# Substitutions in a minibinder against a Burkholderiaceae histidine kinase

The target was a histidine kinase from Burkholderiaceae, possibly just one domain of it.

Target sequence: MTPLLKPFSDSRDLPSLTNLFGETVRSLGFPCYAISRISRTRSRPRPRVDVETICTHYPNNWVQHYLQHDYGSVDPVHRVAFTHCVPYRWSDITVLNRAERRVLGEASDAGLSNGLSIPIHEPAGDVLLVNLSGPRSRACTILDVRLANLISVLFHQELERLRHVPDRGPALHLTPRQRECLHWVAEGKTSWEISVILGISHHTVAYHIAEAMKTLNVHSRTKAAVDASVYGLIQQ

Starting minibinder: DDDDDDDDDDDDDERRRLMKELIEYLLRRFRRFLRRPRRRKDKNDEEDIYIRFYIRFYHSQADAFRKQLRLADR

The two are predicted to dock like this:
């Protein structure tokens, strides 16, 4: 139990996070997975699907074949992801044209059986699509699906946290007082209320918040508190 | 002591426990955003569109998780 949640929050980079995700979904009976952020383009006679691959753990021959045939805009799993907000099985996808049936048939021949997709719609309109598949030693239950969904949401949260970590330079660091002050800013407290809570002057509170804002390169205390929370620099 | 097939019920119980722990963890992780109202009480722009978008997003996620938690207790 403890092995799952703390390691996700402790992940410092994408490779570590994706490896942990893969081990976790494998323990749920999904040996194959792929995570992509997908979007549709609008400037063409037919919509095209832009695919940003986050990670894949598929048979190498399938990945190469998929890319060679440019299946990203034909794949029915992608088409459904834009309209479904809940997990769906590949076997439940209906109204398949010939090209779509070929993609699913070839995926099955390559060992991607028992396909399950988990779409996470992002505020900007993109979809983070988690695809799980592969041979199973036991039947997939509703609990497995629900857990896979929750683990995918957890992964998405940690992925968003890592997006805001700078690529270069030292890791962001807030002093304990800066973290305490931003914690209460995130709770909606004024500098005066924080001063009462912490037993320091409101001028000292303002100083700590200003220094935290400089460290985070923001111009709003509310934005500092949000960014600190997303970056994992302050606790809930 | 070798208890051959008692593990099936134990596995389901462990998965339910894991699900509840994940939901509780994610709700705690979202708590900071969930304490903020979905609608602005004050039109001052201390909160910008960036922050409001995330507040609404996390409320939607929390609603879904609370539903799953209720279903898990059945």

Every structure, and every gain, loss or neutral effect described here, was computed rather than measured.

## Step 1: M19T and R32A

This pair came out far behind the starting template in the prediction, with no reliable binding mode. Both positions lay in the binder's first helix. Met19 had rested against target Leu143, Arg146, Leu147 and Leu150, while Arg32 had hydrogen-bonded to target His183, Ser229 and the Gln235 backbone. The shorter replacements probably could not reach these partners, though either could have caused the loss.

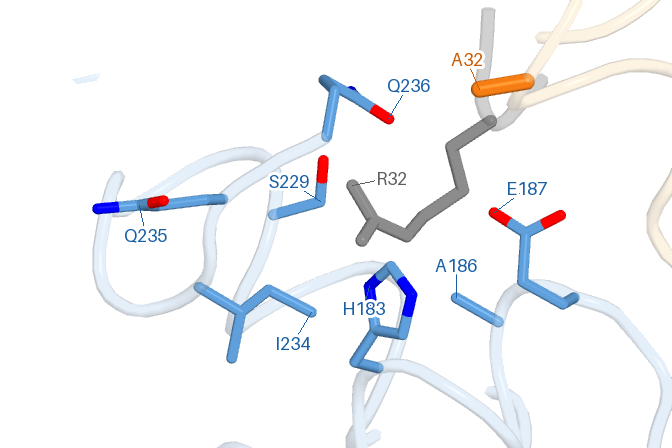
R32A near target His183, Glu187 and Ser229, with old side chains gray, new ones orange and target residues blue. Dashes in these pictures mark polar contacts in a single prediction; the text follows the consensus of the predictions, so the two can differ.

## Step 2: E47K

E47K was predicted to destabilize the complex. Glu47, in the binder's second helix, had only grazed target Thr222. Lysine leaned on that threonine but brought a positive charge close to target Arg221, and binder Arg32 lost its hydrogen bonds to His183 and Gln235. Repulsion plausibly outweighed the added packing, and the template stayed unchanged.

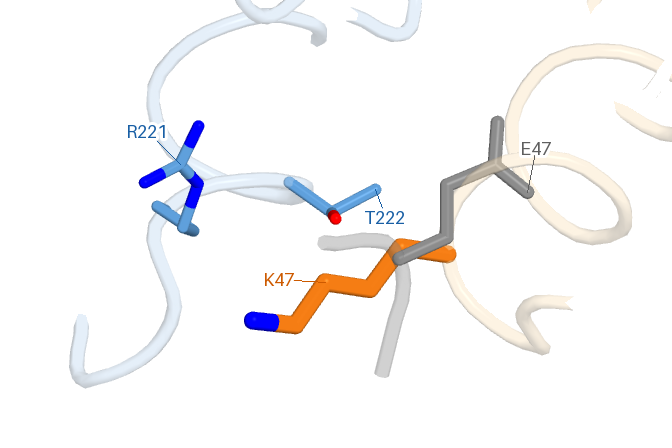
E47K beside target Arg221 and Thr222.

## Step 3: F65Y

This substitution was expected to hurt badly, leaving the binder without a credible placement. Phe65, in the second helix, had lain against target Leu150 and Val153. Tyrosine adds only a hydroxyl, which suggests that this greasy patch lacked either the room or a hydrogen-bond partner for it.

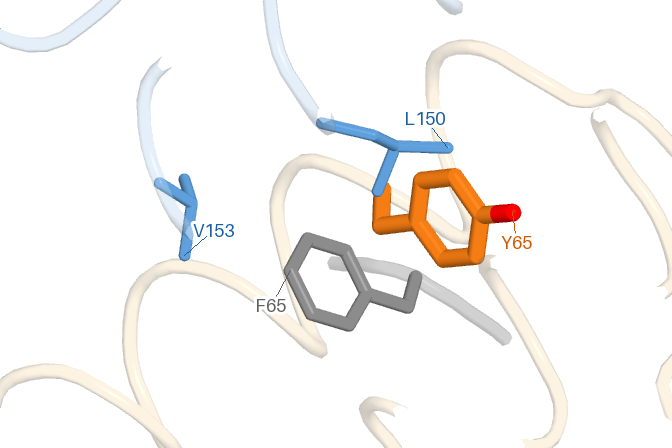
F65Y beside target Leu150 and Val153.

## Step 4: L22E, R29K and R35S

Together these fell far behind in the prediction, and no dependable complex formed. In the binder's first helix, Leu22 had contacted target Leu5 and Leu150, while Arg29 and Arg35 had made salt bridges to target Glu158 and Glu187, respectively. A carboxylate among leucines looked costly, but serine also removed a bridging charge, so the blame could not be assigned.

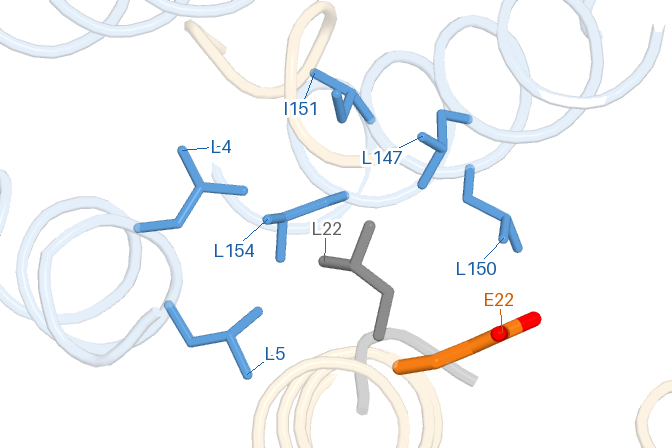
L22E among target Leu5, Leu147, Leu150 and Leu154.

## Step 5: L18E, L22I and R40L

The trio came out ahead in the prediction and became the template. Binder Leu18 had nestled against target Met1, Leu4 and Leu147, but Glu18 only brushed that area. Ile22 stayed hydrophobic with lighter contact, and loop position 40 had no lasting partner before or after.

Binder Tyr25 gained a hydrogen bond to target Glu158, while binder Tyr58 lost one to Gln157. These contacts did not readily explain the gain.

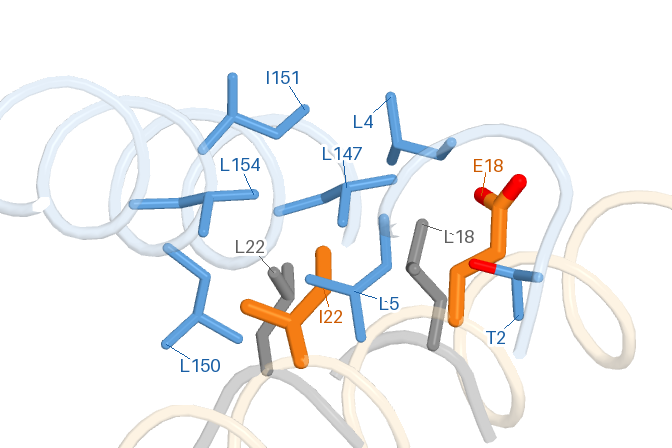
L22I and L18E near target Thr2, Leu4, Leu147 and Leu150.

## Step 6: R29Y, F30Y and Q61M

A strong destabilization was predicted, with no convincing docked arrangement. Tyrosine at binder position 29 gave up the salt bridge to target Glu158, and Tyr30 added a hydroxyl to a ring that had rested on target Gln157. Gln61, in the second helix, had hardly reached target Val153. The lost bridge was a reasonable suspect, though it was not tested alone.

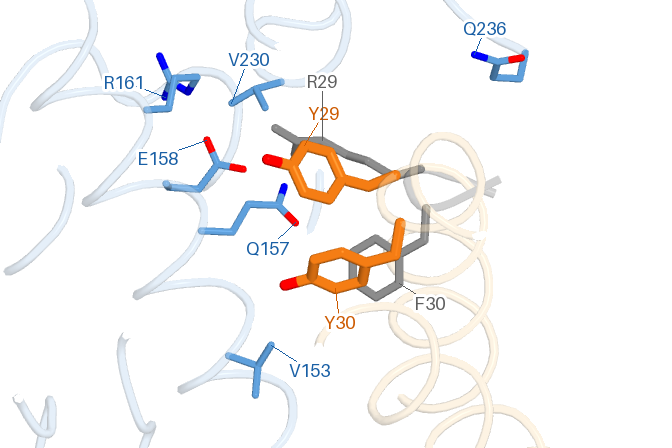
R29Y and F30Y near target Gln157, Glu158 and Arg161.

## Step 7: E18K, F53L and F65Y

This set was expected to hurt severely, and its position on the target was unresolved. Binder Glu18 had made only glancing contacts, and Phe53 had lain on target Pro123. F65Y had already been very damaging alone, probably by putting a hydroxyl against target Leu150 and Val153, so little could be learned about the other two.

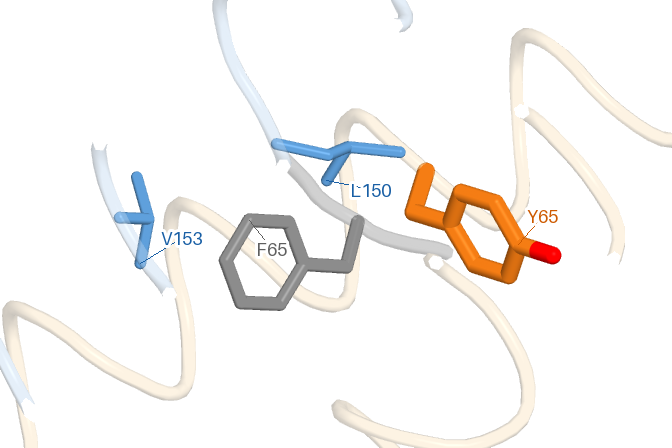
F65Y shown with target Leu150 and Val153.

## Step 8: R32E and E47K

The two charge reversals finished far behind in the prediction, without a trustworthy pose. Binder Arg32 had by now added a salt bridge with target Glu187 to its hydrogen bonds, and glutamate would be expected to repel that partner. Binder Glu47 had touched target Ser220 and Thr222, and lysine there had already been unfavorable alone.

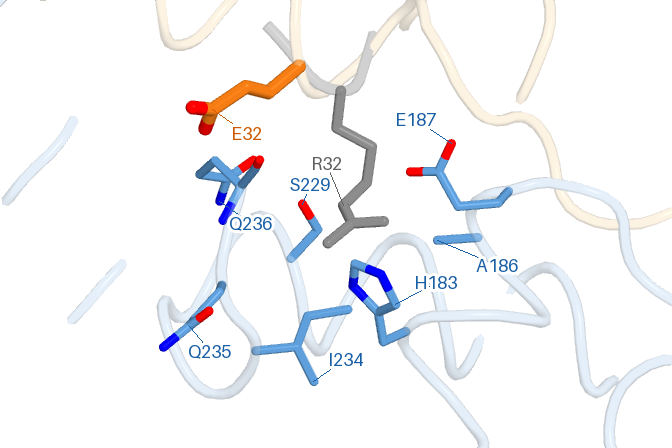
R32E near target His183, Glu187, Ser229 and Gln235.

## Step 9: D12G, R15H and E21K

These were predicted to destabilize the complex greatly, and no clear binding mode remained. Early in the binder's first helix, Asp12 had touched target Leu143, Arg15 had paired with target Asp144, and Glu21 had hydrogen-bonded to the target's Thr2 backbone. Glycine tends to loosen helices, histidine is short and mostly neutral, and lysine reversed a charge, so any of them may have mattered.

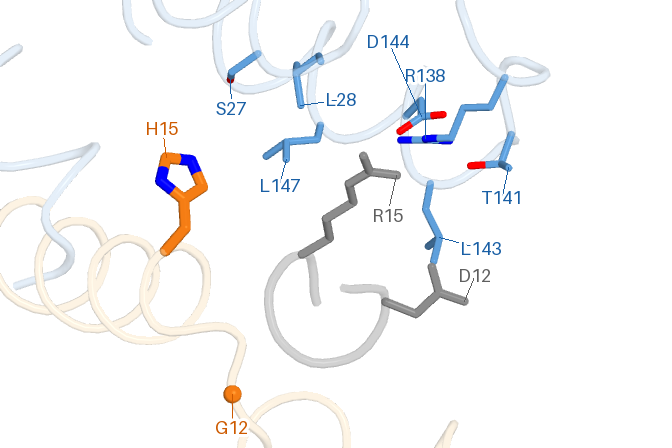
R15H and D12G near target Leu143, Asp144 and Leu147.

## Step 10: F33N

On its own, F33N was expected to hurt a great deal, and the binder could not be placed reliably. Phe33, late in the first helix, had covered target Val226 and Ser229. Small, polar asparagine probably could not replace the ring's broad hydrophobic surface.

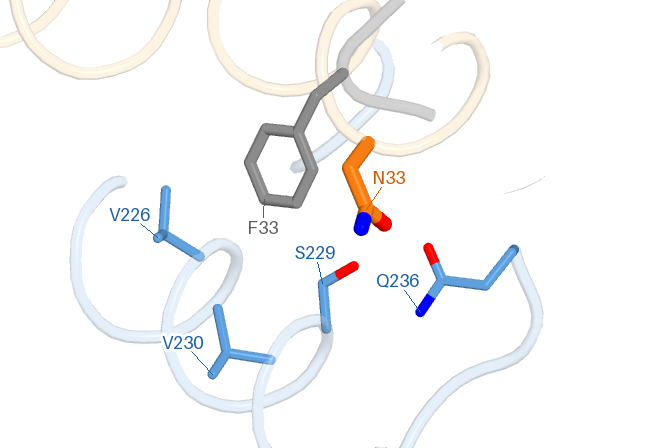
F33N beside target Val226, Ser229 and Val230.

## Step 11: Y54H

Y54H was predicted to stabilize the complex and was carried into the template. In the binder's second helix, Tyr54 had touched target Pro123, Val226 and Val230. Histidine kept the proline and Val226 but no longer reached Val230. A smaller ring may have fitted more comfortably, although no new contact accounted for the improvement.

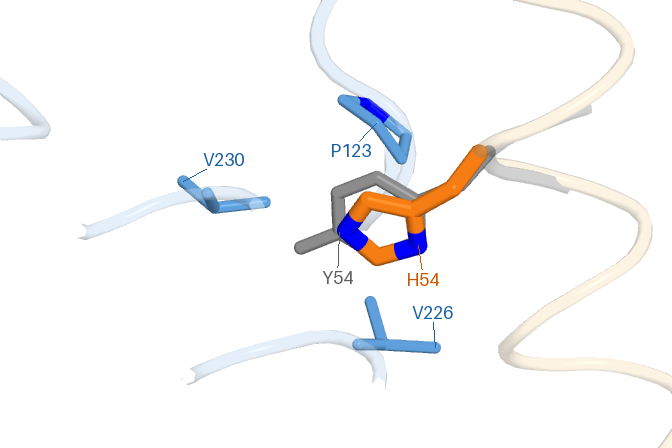
Y54H among target Pro123, Val226 and Val230.

## Step 12: R36Q, K43R and E47K

This combination landed far behind in the prediction. Binder loop residue Arg36 had hydrogen-bonded to the target's Ala186 backbone and touched Glu187, and binder Glu47 had contacted target Ser220. Neither replacement held a partner, and loop position 43 had none either way. The binder shifted, and its Arg32 lost the hydrogen bonds to His183, echoing E47K alone.

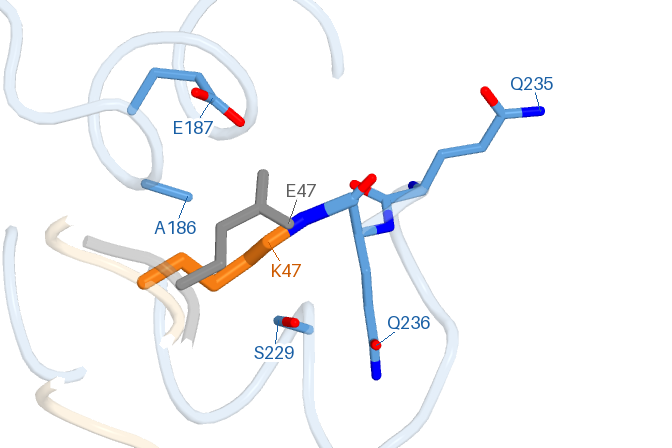
E47K, with the old binder laid onto the new pose and target Ala186, Glu187 and Ser229 drawn.

## Step 13: R29E, E47Q and Y50L

The three were expected to hurt substantially. Binder Arg29 had paired with target Glu158, and Tyr50 had lain on target Lys223 and Val226 while hydrogen-bonding to Asp227. The variant docked differently: Glu29 moved to target Pro7, Phe8 and Leu154, Gln47 left Ser220 for His164, and Leu50 sat by Glu122 and Pro123. Losing both interactions with acidic target residues may have dislodged the binder.

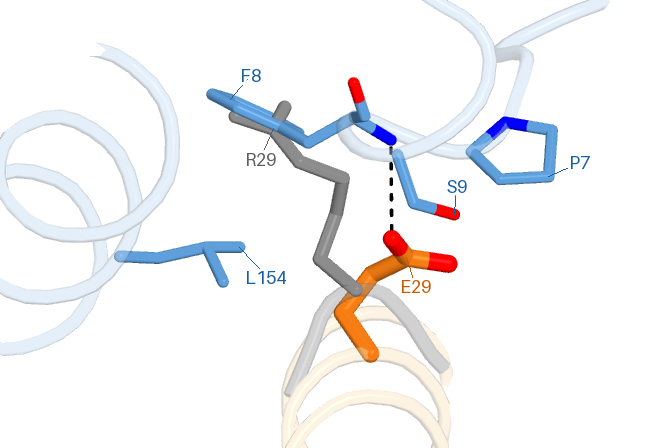
R29E near target Pro7, Phe8 and Leu154, with the old binder laid onto the new pose.

## Step 14: R15M, F30V and H54Y

The prediction put this variant far behind, with no well-defined complex. Binder Arg15 had rested on target Leu147, and methionine removed its charge. Valine offered less surface than Phe30 had presented to target Gln157, and H54Y undid the favorable change beside target Pro123 and Val226. Earlier templates had docked with Tyr54, so the reversal alone seemed an unlikely explanation.

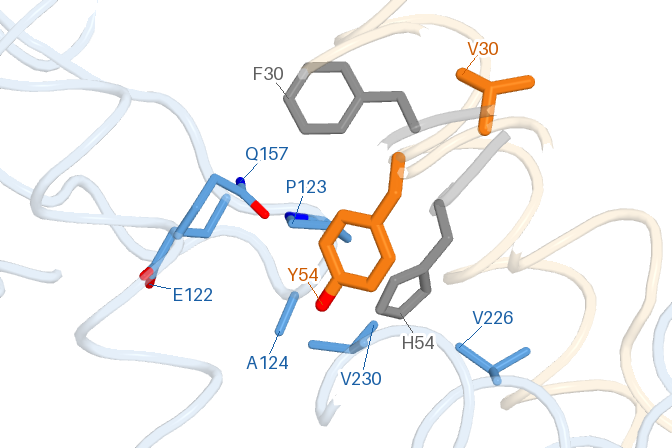
H54Y and F30V near target Pro123, Gln157 and Val226.

## Step 15: R32E

Tested alone, R32E was predicted to be heavily destabilizing and gave no credible pose. Binder Arg32 had hydrogen-bonded to target His183, Ser229 and Gln235, contacted Ala186, Ile234 and Gln236, and paired with Glu187. Glutamate is shorter, negative and unable to donate those hydrogen bonds, which probably explained the large loss.

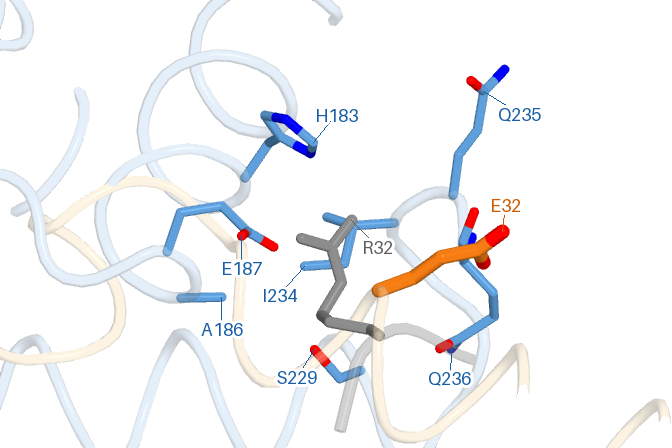
R32E among target His183, Ala186, Glu187, Ser229 and Gln235.

## Step 16: R15K and F53R

This pair was expected to help and became the template. Binder Lys15 kept arginine's contact with target Leu147, added Leu143 and restored the salt bridge to Asp144. Arg53 lay on target Pro123 as phenylalanine had. Binder Met19 regained Leu143 and Gln68 reached Leu150, while Arg29 lost a hydrogen bond to the Gln157 backbone. Lysine's nonpolar stem and charged tip seemed well matched to this site, but neither substitution was isolated.

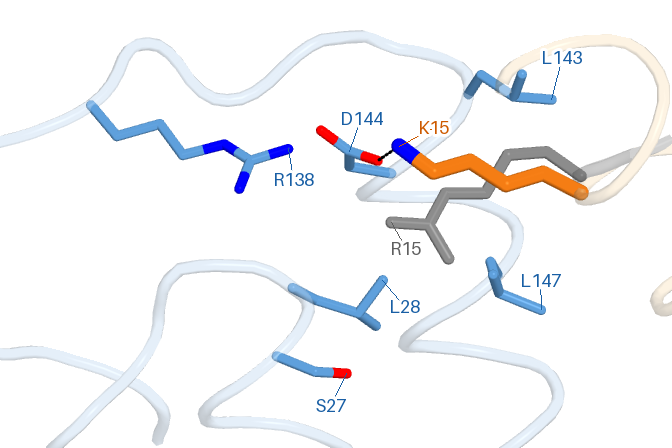
R15K near target Leu143, Asp144 and Leu147.

## The resulting design

The best design carried R15K, L18E, L22I, R40L, F53R and Y54H. It came out far ahead of the start in the prediction, with a confidently modelled interface.

Final minibinder: DDDDDDDDDDDDDEKRREMKEIIEYLLRRFRRFLRRPRRLKDKNDEEDIYIRRHIRFYHSQADAFRKQLRLADR

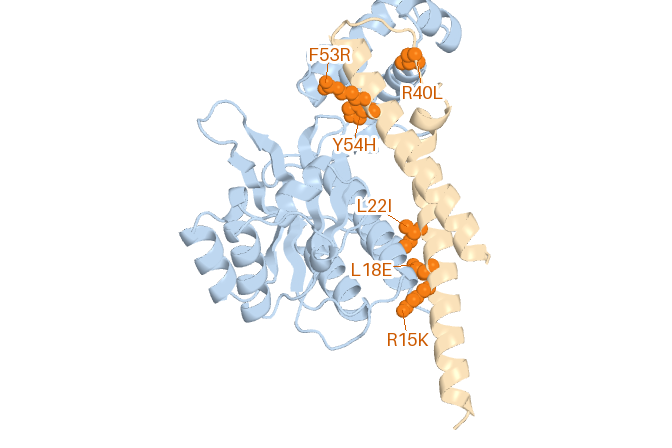
The whole final complex, with the target pale blue, the binder pale orange and side chains that differ from the start as orange spheres.

## What the predictions favor against this target

The predictions favored hydrophobic cover for the target helix running from Leu143 to Leu154, supplied by binder Met19, Ile22, Ile23, Leu26 and Phe65. A second patch, around target Val226 and Pro123, took binder Phe33, Tyr50, Ile51 and His54. Single substitutions supported phenylalanine at 33 and 65, and histidine over tyrosine at 54.

Among the charged positions, binder Arg32 had the clearest support, linking target His183, Glu187, Ser229 and Gln235. The best design also paired binder Lys15 with Asp144, Arg29 with Glu158, Arg35 with Glu187 and Tyr50 with Asp227, although these positions were only changed in combination.

The predictions argued against an acid at binder position 32, lysine at 47 near target Arg221, a small polar residue at 33 and a hydroxyl on the ring at 65.